The target is a bacterial CBS domain-containing protein.

Target sequence: MTIQSIAIKDYMSASLVMFTPEMEIMKAIQVLVKNCISAAPVINERGDLVGLLSEKECMKVAINAGYHEQHGGQVLDYMTAEVITVEADNTIIDMAKLFLKIGPRHYPVMEDNRLVGQMSRRDVLRALVDINKR

Starting minibinder: MIFRRIGDDEARVTIPLEDGSFELISVRSGYVYIDDDGRVDVEYDDPRTRRRVRKRARDRATLEIIR

Computed backbone of the complex, before any changes:
Amino acid sequence: MTIQSIAIKDYMSASLVMFTPEMEIMKAIQVLVKNCISAAPVINERGDLVGLLSEKECMKVAINAGYHEQHGGQVLDYMTAEVITVEADNTIIDMAKLFLKIGPRHYPVMEDNRLVGQMSRRDVLRALVDINKR
Amino acid sequence: MIFRRIGDDEARVTIPLEDGSFELISVRSGYVYIDDDGRVDVEYDDPRTRRRVRKRARDRATLEIIR
């Protein structure tokens, strides 16, 4: 078995926190901080992936609070709608190539147009460790 | 009391959390139990942790069976 044959669905997280577009932004930030996660997908009431809220997007909230004394808003107001996703059958090597680029720390994993998990750099490294233990 | 064994099917369980967020769990191997109060008890294999995980929702959850 080589890293080229290992699918990301075998190493991804099958459990993830998600937000709705209507959720209050400060509550979403509290969730990210409390759970020590850097990003979460945003899912509408139909179950569609409509965005991503990350620590990066949340920096805009901090700036707004500092300069404009605005502390409110919804996840929709700050999330990015340009979500790069990967497929559950993509390989660990595909993910390694993607993570070498400047970009998100986590990627939502899709299967048949449905969110099924998420993938991080550590998940790729765990796959490397497993191969070396053989 | 409703018992769902997913067998060869995949399930997505969406659990509302007290803070207004949700937890999504993709169940590829395991069980989903829903009681009369709408509480969900899910048991699944987590690829990241490589552990059999059991999780109980405090509030109503949503279940979708994927065929």
């Amino acid at each position: 078995m080589t890293i080229q044959s290992i699918a990301i669905k075998d190493y991804m997280s099958a459990s993830l926190v998600m937000f709705t577009p209507e959720m209050e932004i400060m509550k979403a930030i509290q969730v990210l901080v409390k759970n020590c996660i850097s990003a979460a997908p945003v899912i509408n009431e139909r179950g569609d992936l409509v965005g991503l809220l990350s620590e990066k997007e949340c920096m805009k909230v901090a700036i707004n609070a500092g300069y404009h004394e605005q502390h409110g808003g919804q996840v929709l107001d700050y999330m990015t709608a340009e979500v790069i996703t990967v497929e559950a059958d993509n390989t660990i090597i595909d993910m390694a190539k993607l993570f070498l680029k400047i970009g998100p720390r986590h990627y939502p994993v899709m299967e048949d147009n449905r969110l099924v998990g998420q993938m991080s750099r550590r998940d790729v490294l765990r796959a490397l460790v497993d191969i070396n233990k053989r | 009391m409703i018992f769902r064994r997913i067998g060869d099917d995949e399930a997505r369980v969406t659990i509302p959390l007290e803070d207004g967020s949700f937890e999504l769990i993709s169940v590829r191997s395991g069980y989903v139990y829903i009681d009369d109060d709408g509480r969900v008890d899910v048991e699944y294999d987590d690829p990241r942790t490589r552990r059999r995980v059991r999780k109980r929702a405090r509030d109503r959850a949503t279940l979708e069976i994927i065929r």

All structures and binding effects here are predicted from computer models, not measured.

Does L24F retain, exceed or fall short of the binding of the parent sequence, the best design so far? It is predicted to retain it. Binder L24 sits in a strand, pairing its backbone with target L16 and resting against M18. Phenylalanine keeps both contacts and also reaches the side chain of target L16, along with L115 and V116. This greasy patch seems to accept either residue, and leucine stays.

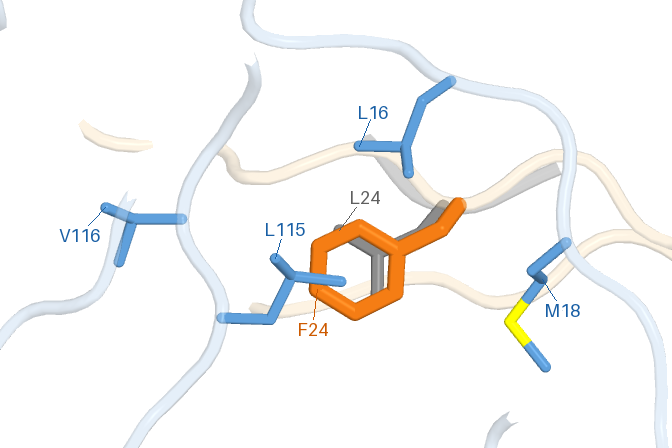
L24F beside target L16, M18, L115 and V116, with the old side chain gray, the new one orange and the target's residues blue. These views use one predicted model apiece and draw its polar contacts as dashes; the description keeps to bonds found in a majority of the models.

Is P47H a gain, a loss or a wash? A predicted wash. The binder's loop proline lies against target D10 and Y11. Histidine gives up Y11 but hydrogen-bonds to the backbone of D10, perhaps an even trade. Proline stays.

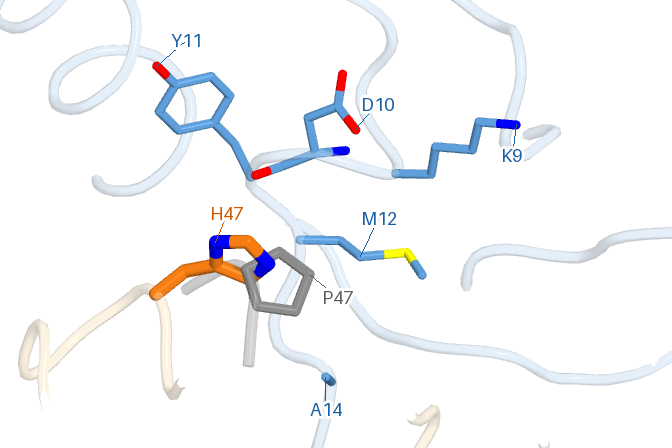
P47H near target D10, Y11 and M12.

Following G20V+E23Y, how does the binder compare with the parent sequence? It is predicted to bind far worse. In the parent sequence, binder G20 grazes target M23, and E23, on the same binder strand, hydrogen-bonds to target S15. The variant has no reliably modelled binding position, so contacts cannot say which larger side chain is responsible. Both mutations are dropped.

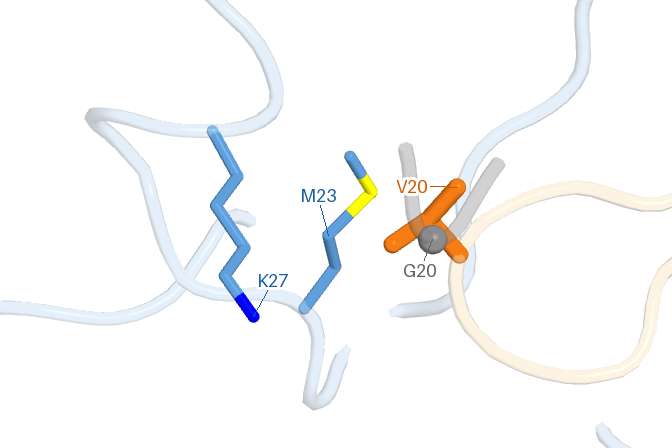
G20V with target M23 and K27.

What does R50P do to the interaction? Nothing notable is predicted. Binder R50, in a strand, forms a salt bridge with target D130, while proline makes no lasting contact. Nearby, binder R48 loses its backbone bond to target M12, but D46 gains a hydrogen bond to the backbone of target A14, which may compensate. Arginine stays.

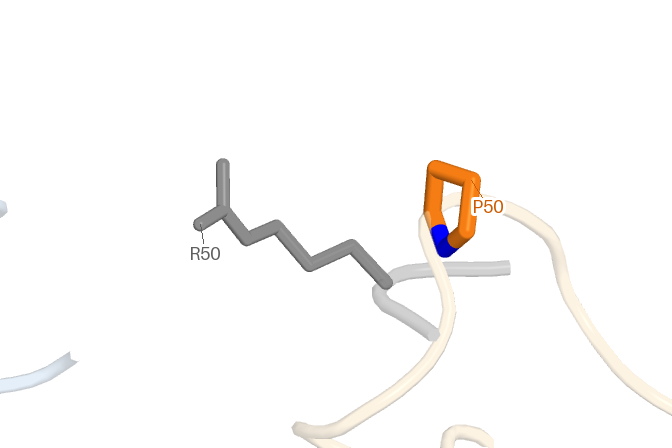
R50P, with the old binder laid onto the new pose and no target residue near enough to draw.

Does E10V tend to improve or spoil binding? It is predicted to improve it greatly. E10, on a binder strand, holds a negative charge close to target E111. Valine is neutral, suits strands and only brushes target E111 and V116, so relief from repulsion is the likely explanation. Binder R12, L24 and P47 also pick up packing against target V116, L115 and A14, respectively. E10V joins the parent sequence.

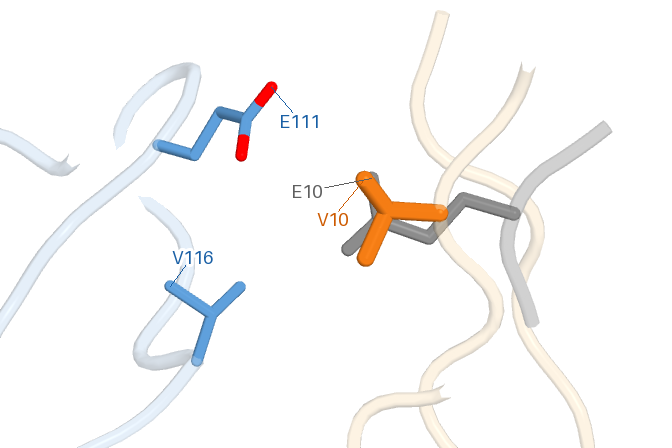
E10V next to target E111 and V116.

Does D46Y+R48Q+R50K match, beat or trail the parent sequence? It is predicted to match it. Binder D46 hardly touches the target, whereas tyrosine leans on target S13. Glutamine in the loop at 48 exchanges the backbone bond to target M12 and the salt bridge with D123 for contacts with D10 and Y11. Lysine at 50 loses arginine's hold on target Y11 and D130. Gains and losses may cancel, and none of these mutations is kept.

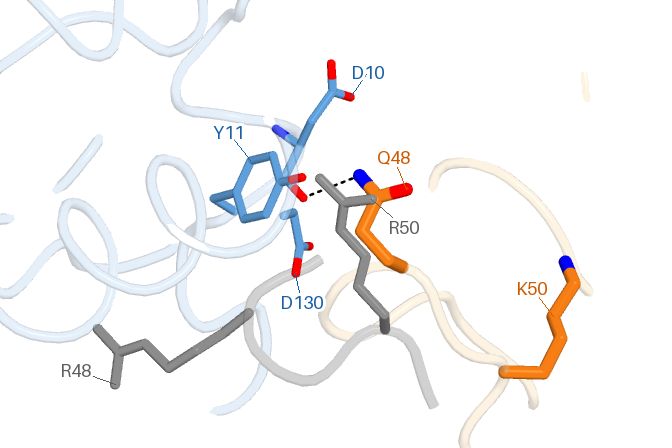
R48Q and R50K near target D10, Y11 and D130, with the old binder laid onto the new pose.

Gain, loss or wash for F22Y+P47F+R48H? A predicted loss. Tyrosine at binder strand position 22 preserves the contacts with target M18 and T20. Phenylalanine at 47 keeps target D10 but loses Y11 and A14. Histidine at 48 loses the backbone bond to target M12, and hydrogen-bonds to D123 where arginine made a salt bridge. The disturbed loop is the likelier cause, though no mutation is isolated. The set is discarded.

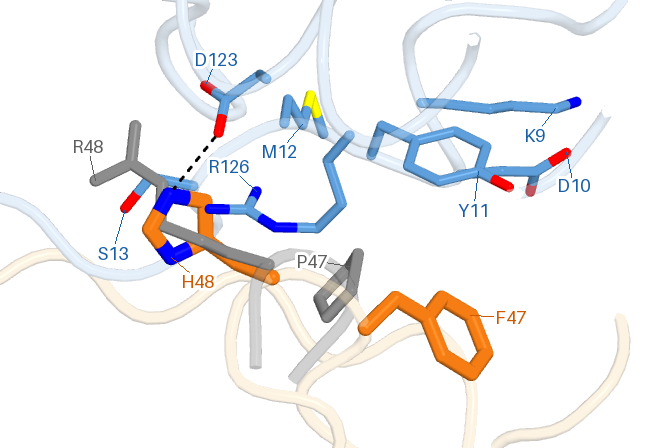
R48H and P47F among target D10, Y11, M12, S13 and D123.

With Y44F, how does the binder compare? It is expected to bind comparably. Y44, on a binder strand, only skims target S15, and phenylalanine makes no steady contact. The hydroxyl apparently contributes little in this design, and tyrosine stays.

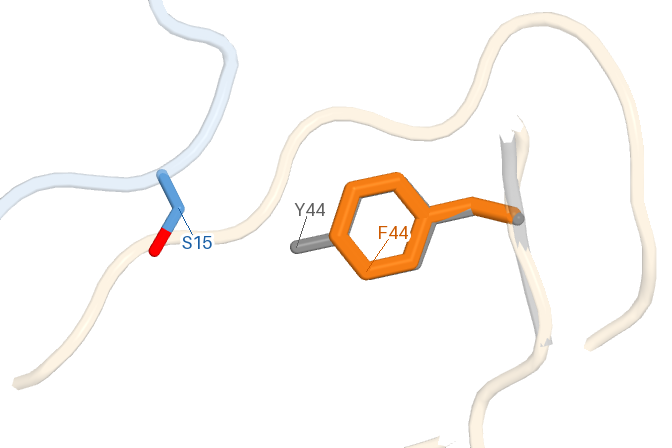
Y44F beside target S15.

What does G7R+E23Q+R48A do to the interaction? It tightens it in the prediction. Binder loop position 7 has no steady target contact before or after, and Q23 keeps the hydrogen bond to target S15. Alanine at 48 gives up the salt bridge with target D123, but it also removes a positive charge beside R126. Its backbone hydrogen-bonds to both target M12 and R126, and binder Y44 settles against target A14 and S15.

Easing repulsion may again help, as may a less negative binder overall, but the credit cannot be divided. All three mutations are carried forward.

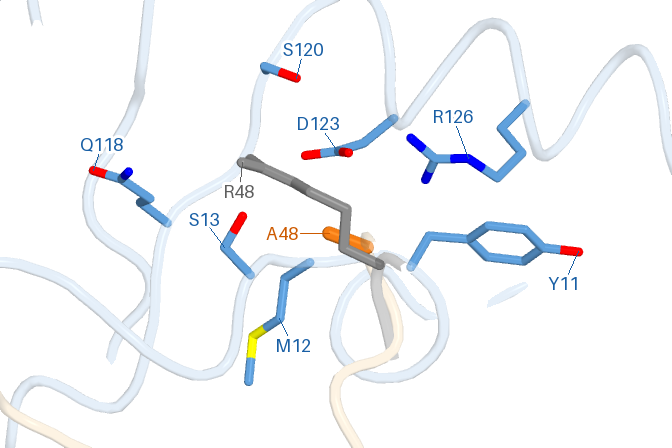
R48A with target M12, S13, D123 and R126.

Is I25L+R28M likely to improve or spoil binding? It is predicted to spoil it badly. Leucine at binder strand position 25 rests on target S15, which isoleucine barely reached. In the adjoining loop, R28 lies against target K9, despite their like charges, and forms a salt bridge with E111. Methionine touches K9 and M12 but cannot pair with an acid. The lost bridge is a suspect, although this step cannot separate the mutations. Neither is kept.

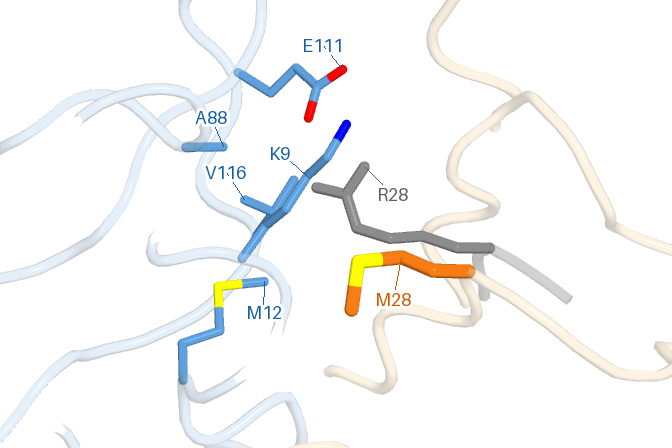
R28M near target K9, M12 and E111.

Does R28N retain, exceed or fall short of the parent sequence's binding? It is predicted to fall far short. The short, neutral asparagine loses the salt bridge with target E111 and scarcely reaches K9. This time the mutation stands alone. Both replacements at 28 remove the clash of charges with K9 and both variants fare poorly, suggesting that the bridge to E111 matters much more. Arginine stays.

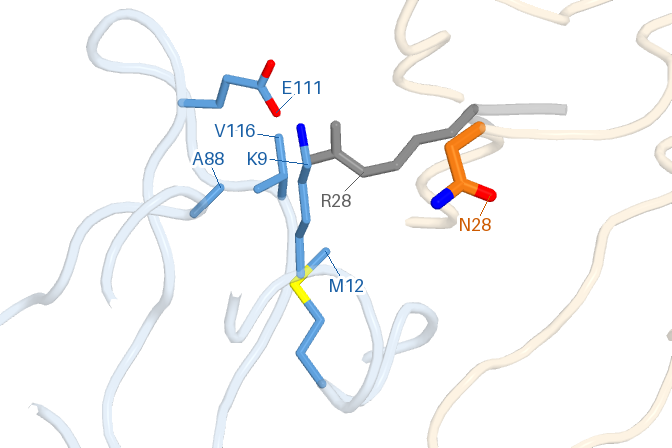
R28N near target K9, M12 and E111.

Is A48N+R50F a gain, a loss or a wash? A loss, by prediction. Asparagine at 48 hydrogen-bonds to target D123 and the backbone of Y11, but loses alanine's backbone bond to M12. Phenylalanine at 50 lies against target Y11, R126 and D130 without the salt bridge. Binder Y44 and D46 also let go of target A14. Since R50P was tolerated earlier, the missing bridge may not be the whole story. Both mutations are dropped.

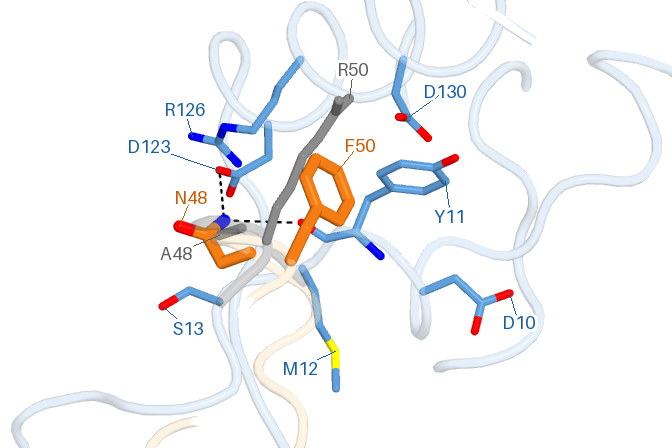
A48N and R50F with target Y11, M12, D123, R126 and D130.

Following D59S+I66V, how does the binder compare? It is predicted to bind better. Binder loop position 59 makes no steady target contact either way. In the last strand, I66 rests on target D112 and R114. The smaller valine also reaches E111, and binder R67 gains a salt bridge with target D112. A closer fit may help, as may shedding an acid, but neither mutation is isolated. Both join the parent sequence.

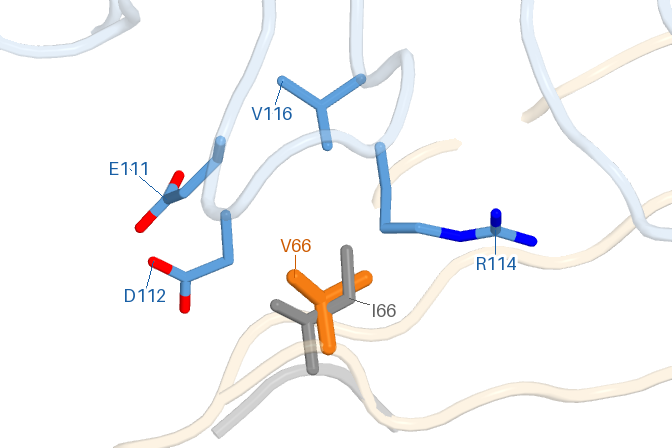
I66V against target E111, D112 and R114.

What does A48L do to the interaction? It is predicted to loosen it. Alanine sits against target S13, with its backbone bonded to M12 and R126. Leucine loses these bonds and only grazes the area, while binder Y44 and D46 again lose target A14. Arginine once fitted here, so size alone is an unlikely explanation, but a branched, greasy side chain may sit poorly in this polar spot. Alanine stays.

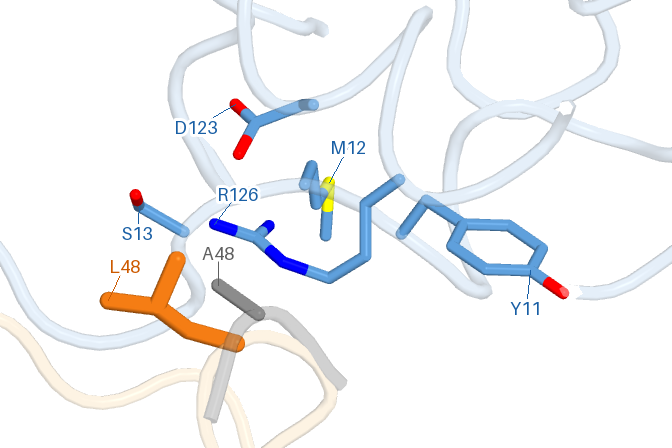
A48L with target M12, S13, D123 and R126.

Does F22Y+L24F+R50H tend to improve or spoil binding? It is expected to spoil it. Y22 keeps the contacts with target M18 and T20, and F24 adds target V116, though binder R12 loses that contact. Histidine at 50 touches target Y11 and reduces the D130 salt bridge to a hydrogen bond. L24F alone was neutral earlier, as were other variants lacking this bridge, so the contacts offer no clear culprit. The set is dropped.

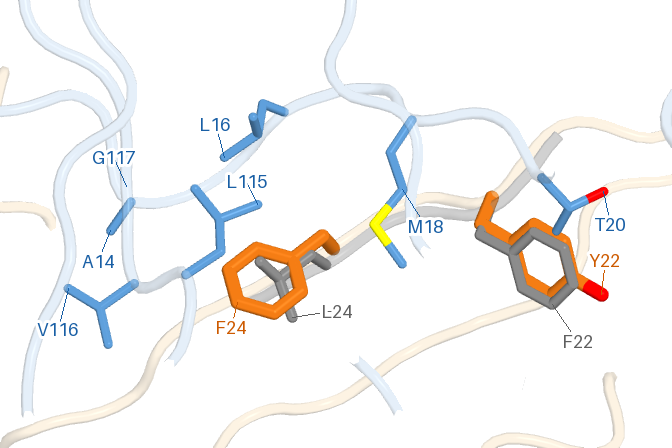
L24F and F22Y beside target L16, M18, T20, L115 and V116.

Does D19N+V66L match, beat or trail the parent sequence? It is predicted to match it. Asparagine in the binder loop at 19 touches target V31 just as aspartate does. Leucine at 66 keeps target E111 and R114 but loses D112, and binder R67 loses its bridge to D112 too. Those contacts seem dispensable here. The parent sequence is unchanged.

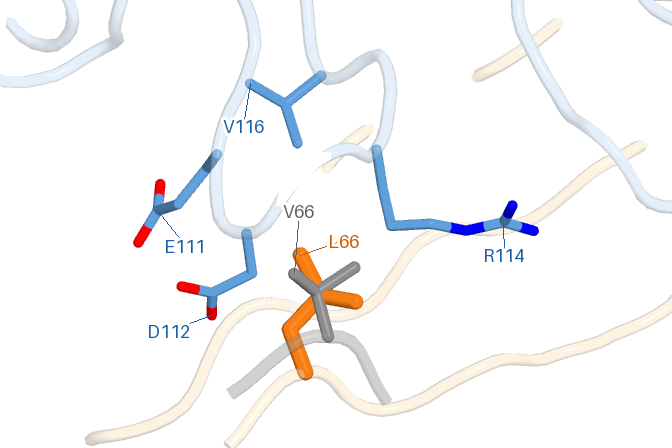
V66L near target E111, D112 and R114.

Gain, loss or wash for G20F+L24Q? A predicted loss. Phenylalanine at 20 reaches target K27, where glycine only brushed M23. Glutamine at 24 keeps the strand pairing and hydrogen-bonds to the backbone of target L115, but stops packing against L16 and L115. A polar group probably suits this greasy patch poorly, although replacing glycine may also cost something. Neither mutation is kept.

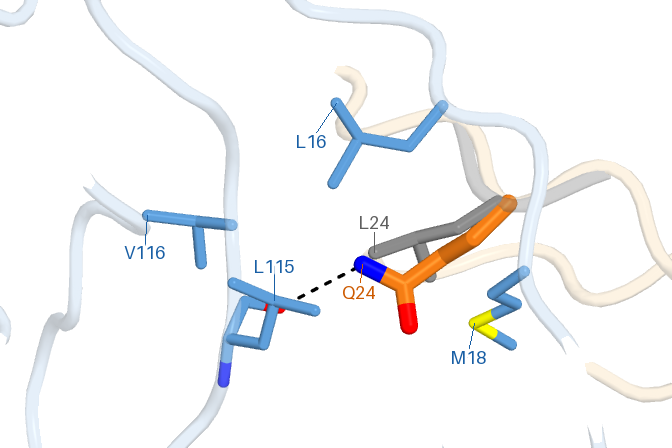
L24Q with target L16, M18, L115 and V116.

The best design overall carries G7R+E10V+E23Q+R48A+D59S+I66V. It has a confidently modelled interface and is predicted to bind far better than the starting design.

Final sequence: MIFRRIRDDVARVTIPLEDGSFQLISVRSGYVYIDDDGRVDVEYDDPATRRRVRKRARSRATLEIVR

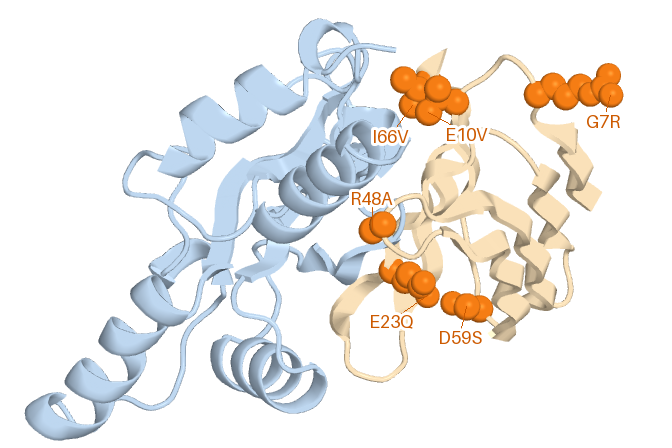
The final complex, with the target pale blue, the binder pale orange and the side chains that differ from the start as orange spheres.

So what does this target want? The predictions favor a binder strand whose backbone, at positions 22, 24 and 26, pairs with target M18, L16 and A14. Position 24 suits a hydrophobic residue, leucine or phenylalanine, and 23 a hydrogen-bonding partner for target S15. Both variants that replace binder G20 fare worse, though each carries another mutation.

The clearest preferences concern target E111: keep binder R28 to bridge to it, and avoid an acid at binder position 10, where valine does much better. Nearby, the best design uses binder V66 and R67 against target E111 and D112. It also retains R12 and E64 against target R114, though neither is tested by mutation.

In the binder's loop, the predictions favor alanine at 48, with its backbone bonded to target M12 and R126, and disfavor leucine. Binder R50 pairs with target D130 but appears less critical than R28. Added bulk brings no clear predicted benefit at this interface, while well-placed charges and a snug backbone appear to count for more.